Q: How does a nanobody grip a site where greasy side chains mingle with acidic and basic ones? The target is a clan AA aspartic protease from Thermoprotei: MAFHVGITFAEVEISGRRYRALVDTGFNGELVVSRRVAEEAGLRPFRTRERVLADGRVVKTGVAVAVVKINGEETEAFVEILDELPLDVLIGVYALERLGYVVDPRTGRLEKIGMYLI

The starting nanobody is: QVQLQESGGGLVQPGGSLRLSCAASGSISSPHVMGWYRQAPGKQREPVAISNSGGETDYAEPVKGRFTISRDNAQNKVYLQMNSLKPEDTAVYYCWLMKSFGLDVSWGQGTQVTVSS

Predicted complex (target, then binder):
């Protein structure tokens, strides 16, 4: 079956710095960044969050708020910081929904909905 | 559970090449991403290269044009061909796998790459 459901790449800007992000529509969240990206972008966590993995392990993330630009469109988003993240930026379903994006199941690419009706 | 085993590291002169290999085993049945990151002594970990199961790739800026990630989906392996190596590429290189639908990341043990005269 098709591979492209749930995983693709997109461009994101966080506090004026550009990154290539992995989009995972199965991730219930907005953005997750590595410690390095958080430091580069000046993110300041105001709380922690716990996430329980499928095997029962618990991971903790720091939570910050930032203005992010995804494919040229800005939104305010929660940005979680995960030291173990092996990539720069992960974008979850909640950030996509704020901007009216869906993932095209045939191509795995982000498609803008709603904005085309204006 | 996913288990990862790296190989192919070593000592090489500047300008040389190495090919890293990572074999993944265990429950790998959904969309997933594999990649490489590295850590030099006293520095933070940094991403190197990413490949999803559909063959899309991305590279960290310092390695673009010199490193190539590739996959063998039949054997659940990922490779990193490293060309034109520089002393600043010296690091422990880690393979990783992230399953879709969460922050479930598995890491390998790492393989040392040393680039020196």
């Amino acid at each position: 079956m098709a591979f492209h459901v749930g995983i693709t790449f997109a461009e994101v800007e966080i506090s004026g710095r550009r990154y290539r992000a992995l989009v995972d529509t199965g991730f219930n969240g907005e953005l997750v960044v590595s410690r390095r990206v958080a430091e580069e972008a000046g993110l300041r966590p105001f709380r922690t969050r716990e996430r329980v993995l499928a095997d029962g392990r618990v991971v903790k993330t720091g939570v910050a708020v930032a203005v992010v630009k995804i494919n040229g469109e800005e939104t305010e988003a929660f940005v979680e910081i995960l030291d173990e993240l092996p990539l720069d930026v992960l974008i979850g379903v909640y950030a996509l929904e704020r901007l009216g994006y869906v993932v095209d199941p045939r191509t795995g690419r982000l498609e803008k909905i709603g904005m085309y009706l204006i | 559970q996913v288990q990862l085993q790296e190989s192919g590291g070593g000592l090489v002169q500047p300008g040389g090449s190495l090919r890293l290999s990572c074999a993944a085993s265990g429950s790998i049945s959904s969309p997933h991403v594999m990649g490489w990151y590295r850590q030099a002594p006293g520095k933070q970990r940094e991403p190197v290269a990413i490949s999803n199961s559909g063959g899309e790739t991305d590279y960290a800026e310092p390695v673009k044009g010199r490193f190539t990630i590739s996959r063998d989906n039949a054997q659940n392996k990922v490779y990193l061909q490293m060309n034109s190596l520089k002393p600043e590429d010296t690091a422990v290189y880690y393979c990783w796998l992230m399953k879709s639908f969460g922050l479930d990341v598995s890491w390998g043990q790492g393989t040392q790459v040393t680039v020196s005269s």

A: It has to cover the greasy patches without burying unpaired charges. Every structure and outcome here is computed, not measured. Numbering is sequential along each chain, not an antibody scheme, and residues are the binder's unless marked as the target's.

Q: Is predicted binding gained or reduced with E56Y and F101L?

A: Reduced. In the parent sequence, the best so far, CDR2's E56 rests on target F9 and CDR3's F101 on target G26. The variant has no reliable pose to show which substitution matters.

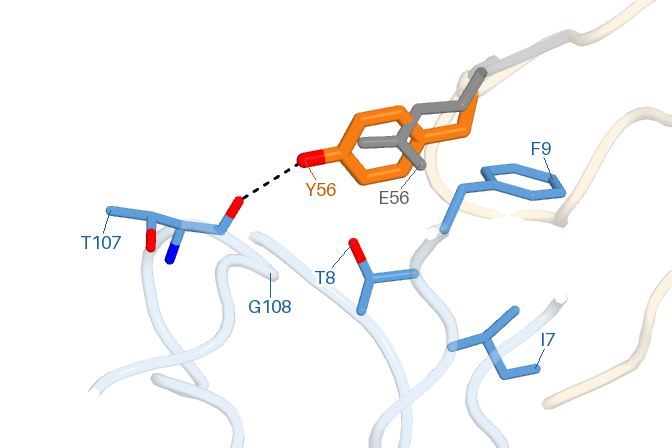
E56Y near target I7, T8 and F9, with the old side chain gray, the new orange and the target blue. The close-ups each come from a single predicted structure, whose polar contacts are dashed; some don't hold up in repeat predictions, and the text doesn't count them.

Q: I only have budget for improvements. Does S100L with L103F qualify?

A: It doesn't; predicted binding drops. In CDR3, S100 hydrogen-bonds to target D24, and L103 nestles against target F27, V32 and L82. Leucine's side chain cannot make that bond, and phenylalanine may fit poorly, though the new pose is uncertain.

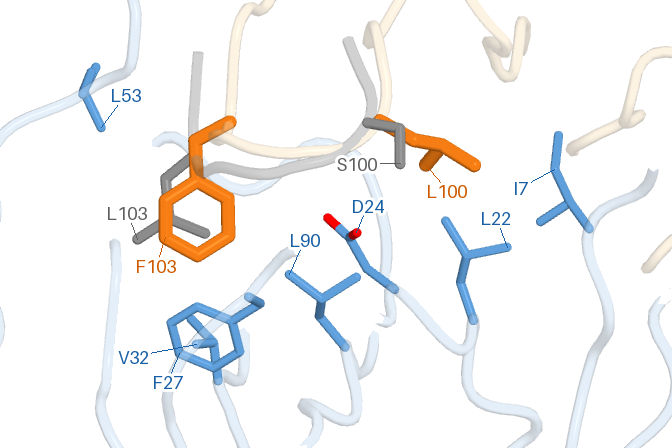
S100L and L103F near target D24, F27 and V32.

Q: Does D58E with G102F hurt or help?

A: Neither, by prediction, so the parent stays. Either acid at CDR2's position 58 pairs with target R20. CDR3's F102 reaches target L53 and A54, while framework W107 leaves target E84.

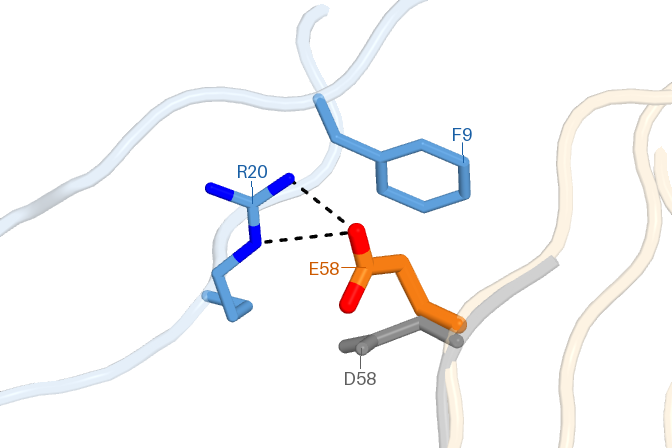
D58E beside target F9 and R20.

Q: With S53M and W96E, does the binder hold on any differently?

A: Yes, its predicted hold is far weaker, with no dependable pose. CDR2's S53 has no steady contact, but CDR3's W96 lies against target P86, whose nonpolar ring probably suits a carboxylate poorly.

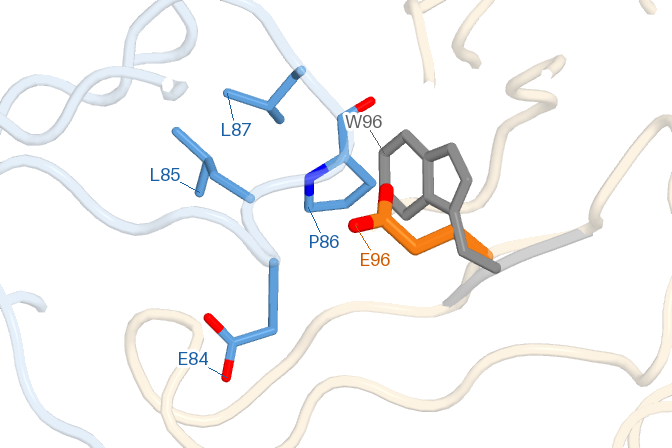
W96E, overlaid on the parent's pose, near target P86.

Q: Would I regret ordering S53I with W96M?

A: Probably; predicted binding worsens and the pose is unresolved. Methionine is greasy but may not replace tryptophan's broad face against target P86. S53I could also contribute.

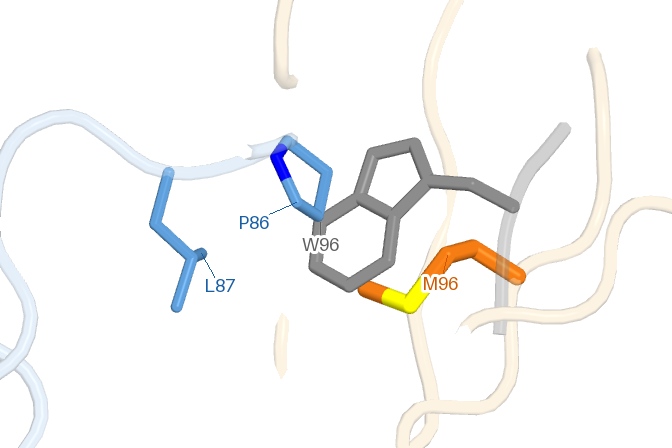
W96M beside target P86 and L87.

Q: Is binding gained or reduced with T57L and S100N?

A: Neither; the prediction is about level. CDR2's position 57 only grazes target F9 either way. N100 loses serine's hydrogen bond to target D24, suggesting that bond is dispensable here.

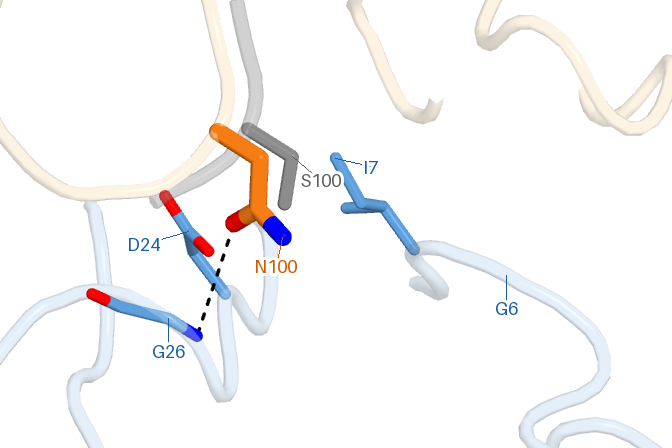
S100N near target D24 and G26.

Q: Does G102N with L103R earn a place in my budget?

A: No; modelled binding falls, and no clear pose emerges. G102 only skims target D24 and G26, whereas L103 occupies a hydrophobic patch where a charge is probably costly.

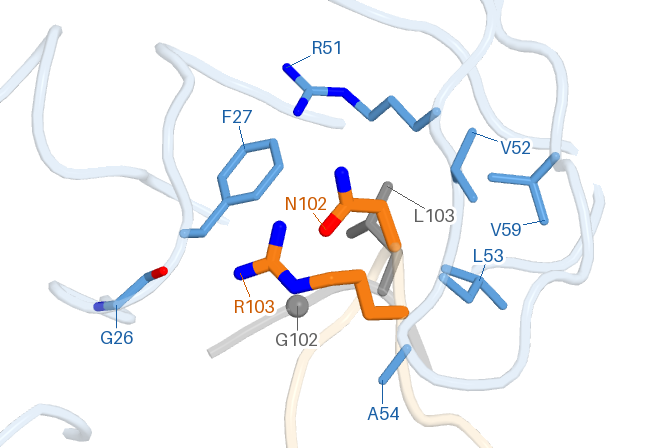
G102N and L103R, overlaid on the parent's pose, near target F27, R51 and L53.

Q: Say whether H32D with G102N hurts or helps.

A: It helps greatly in the prediction and becomes the parent sequence. N102 meets target L53, and CDR1's D32 loses histidine's faint touch on target I7. N52 replaces P31 and V33 against target I7, and E56 leaves target F9. These shifts don't explain so large a gain, but the result implicates L103R in the previous loss.

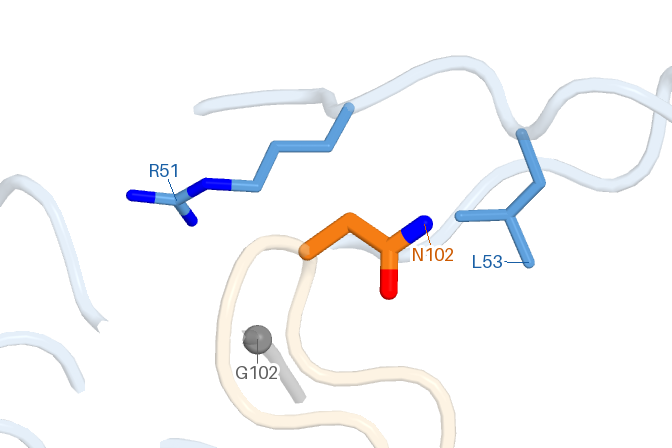
G102N beside target R51 and L53.

Q: Do V33H and F101A change the hold?

A: Yes, the modelled hold improves, and both carry forward. CDR1's H33 keeps valine's contact with target L22, reaches target I7 and hydrogen-bonds to target D24; a polar ring plausibly suits this greasy-to-acidic boundary. A101, like phenylalanine, just brushes the target, while E56 regains target F9.

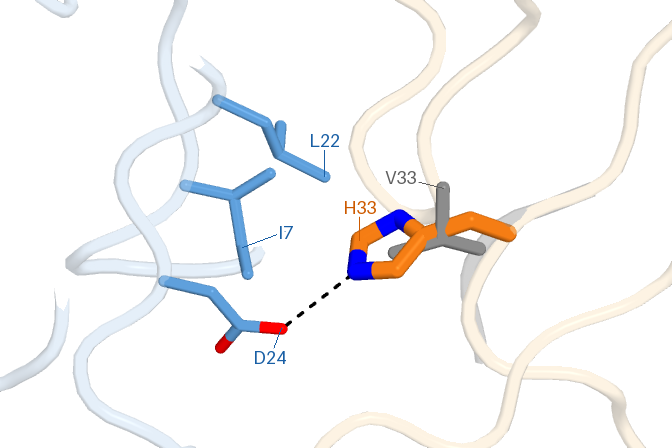
V33H beside target I7, L22 and D24.

Q: Is N52Y with L103F an order I'd regret?

A: Probably; predicted binding is far worse. CDR2's Y52 retains target I7, F9 and L22, and F103 adds target V59, but H33 loses target I7 and D24. The larger rings may disturb the neighboring fit.

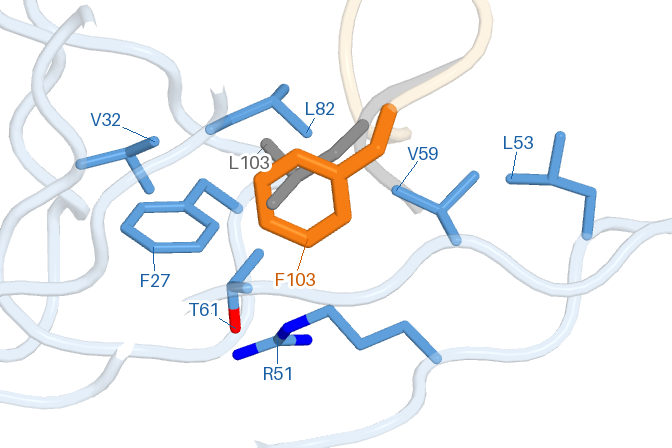
L103F among target F27, V32, V59 and L82.

Q: Is binding gained or reduced with S100R and L103I?

A: Neither, as computed, so they aren't kept. R100 trades target D24 and L90 for target I7 and a hydrogen bond to target V5's backbone. A101's backbone bonds to target D24 instead, perhaps compensating. I103 stays in leucine's patch, exchanging target V32 for V59.

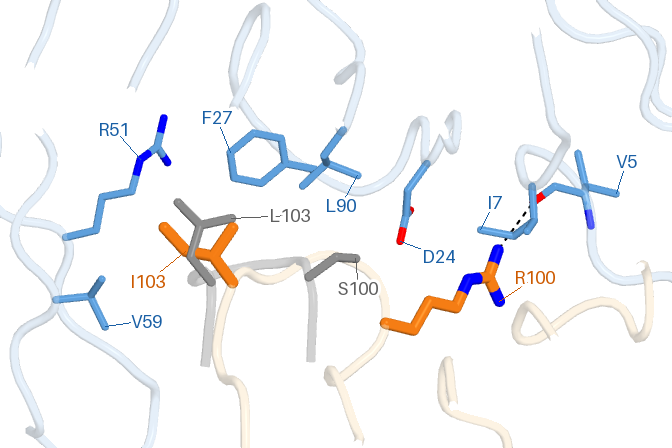
S100R and L103I near target V5, D24, F27 and V59.

Q: Does W96N with S100F qualify as an improvement?

A: No; predicted binding falls steeply, leaving no trustworthy pose. The ring against target P86 and the hydroxyl bonded to target D24 both disappear, so their effects can't be separated.

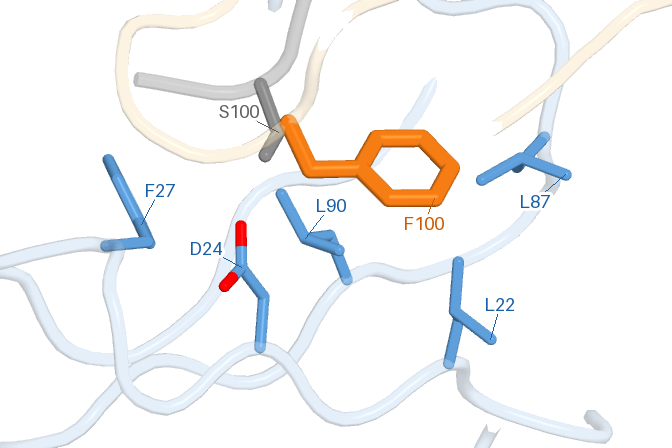
S100F near target D24, F27 and L90.

Q: Do S53G and M98F hurt or help?

A: They help predicted binding, giving the next parent sequence. In CDR3, M98 contacts only target L90, whereas F98 spans target L85, P86, L87 and L90, plausibly filling that hydrophobic surface better. Framework Y37 gains a hydrogen bond to target P86's backbone. Position 53 stays peripheral, though glycine may contribute.

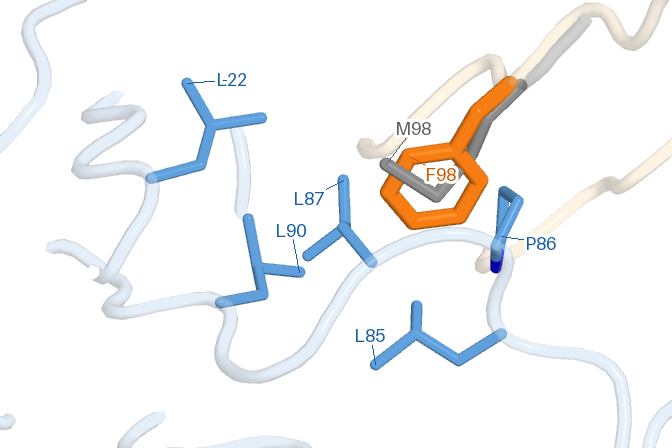
M98F among target L85, P86, L87 and L90.

Q: If we swap in G54P and F98I, does the hold change?

A: Yes, it is predicted to weaken sharply. The smaller I98 loses target L85 and L90. CDR2's P54 gives up glycine's light touch on target H4 and I7 and may distort the loop, as E56 detaches from target F9.

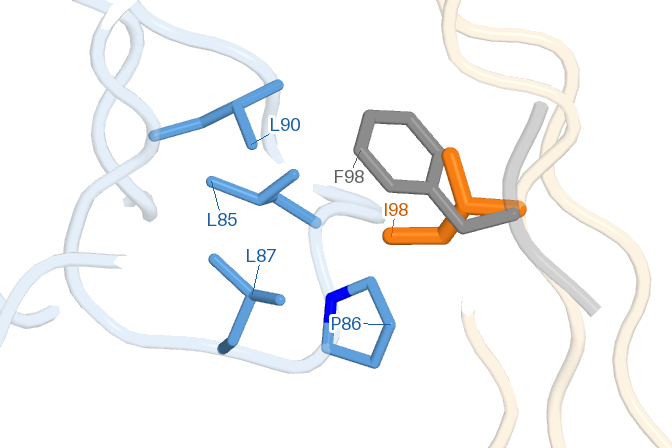
F98I near target L85, P86, L87 and L90.

Q: Would I regret D58Y with L103E?

A: Probably; computed binding is much worse. Y58 still touches target F9 and R20 but cannot form the salt bridge. E103 abandons target F27, V32 and R51, probably because burying a carboxylate is costly.

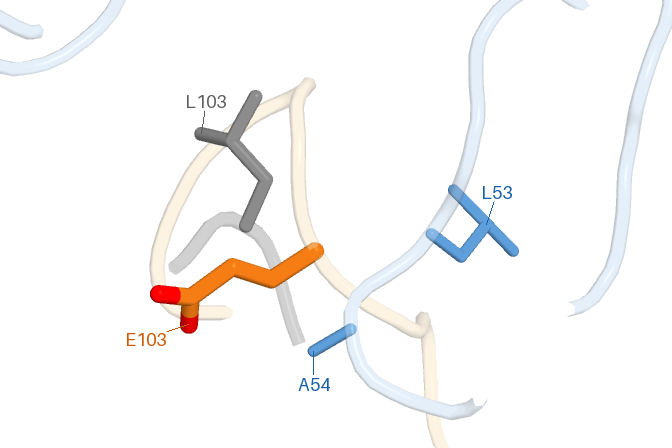
L103E near target L53 and A54, with the parent overlaid on the new pose.

Q: Is binding gained or reduced with G53L and D58G?

A: Greatly reduced, by prediction. Neither new residue makes steady contact. Position 53 loses only a glancing touch on target I7, but position 58 loses target F9 and the salt bridge to target R20, which seems the likelier cost.

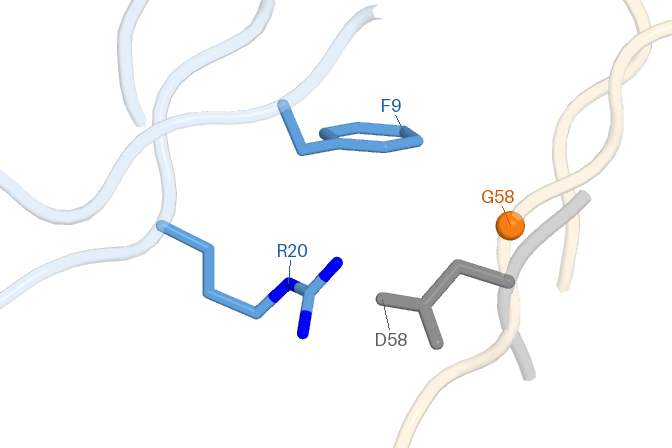
D58G near target F9 and R20.

Q: Does S30K with F98Y merit the budget?

A: No; expected binding plunges. CDR1's position 30 has no steady contact either way. The pose shifts, and Y98 keeps only target L90, so its hydroxyl may be unwelcome on that nonpolar surface.

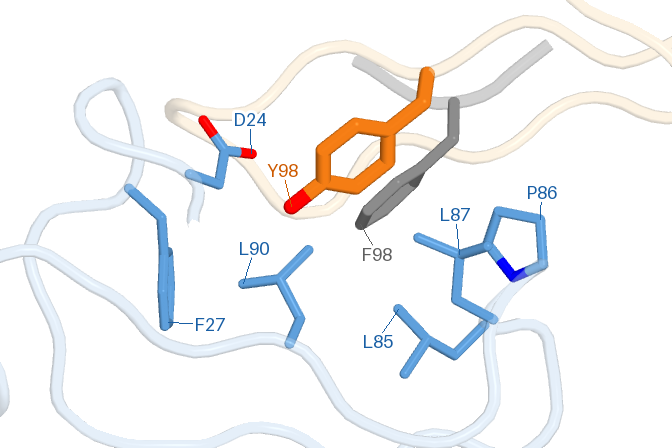
F98Y near target L85, P86, L87 and L90.

Q: Say whether G54S with S100N hurts or helps.

A: It hurts predicted binding. S54 gains a hydrogen bond to target I7's backbone and N100 keeps one to target D24, but Y37's bond and F98's contact with target P86 vanish, perhaps outweighing the gain.

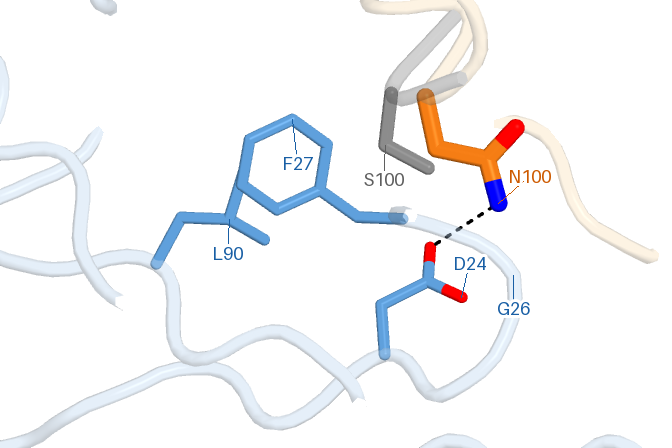
S100N near target D24 and L90.

Q: Does the binder hold differently with S30N and D104E?

A: Not really; the prediction is about the same. N30 now skims target H4 and I7. In CDR3, E104 keeps aspartate's salt bridge to target R57 and contact with target L53, but approaches the like-charged target D55.

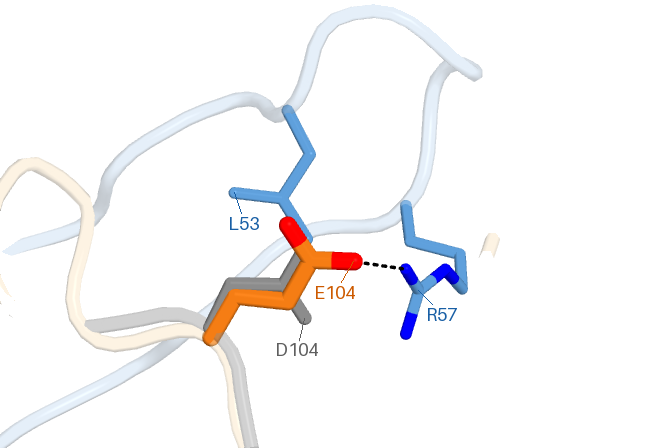
D104E beside target L53 and R57.

Q: Which design is best overall?

A: The one carrying H32D, V33H, S53G, M98F, F101A and G102N, predicted to bind far better than the start, with a confidently modelled interface: QVQLQESGGGLVQPGGSLRLSCAASGSISSPDHMGWYRQAPGKQREPVAISNGGGETDYAEPVKGRFTISRDNAQNKVYLQMNSLKPEDTAVYYCWLFKSANLDVSWGQGTQVTVSS

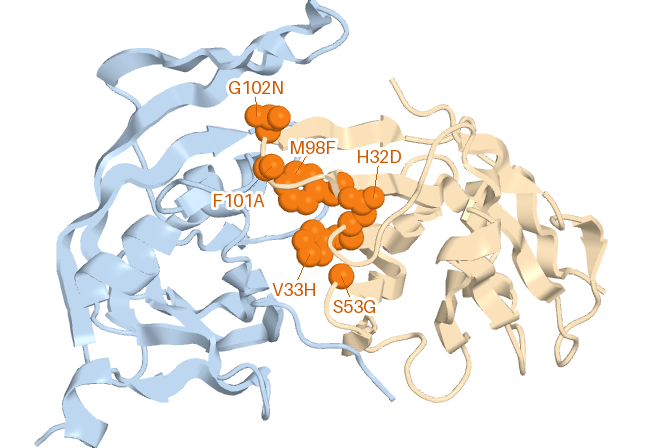
The final complex, with the target pale blue, the binder pale orange and the changed side chains as orange spheres.

Q: What does this target want from a binder?

A: The substitutions come in pairs, so individual roles are inferred. The predictions favor hydrophobic rings, W96 and F98, against the target's P86 loop, and leucine or isoleucine at 103 against target F27. They favor histidine at 33, spanning target I7, L22 and D24, compact N52 beside target I7 and F9, E56 along the target's F9 strand, and N102 against target L53. Acids at 58 and 104 pair with target R20 and R57, respectively.

They disfavor charge or an aromatic ring at 103, replacing W96, isoleucine or tyrosine at 98, and losing the acid at 58. An extra contact is no guarantee of better predicted binding if the surrounding fit suffers.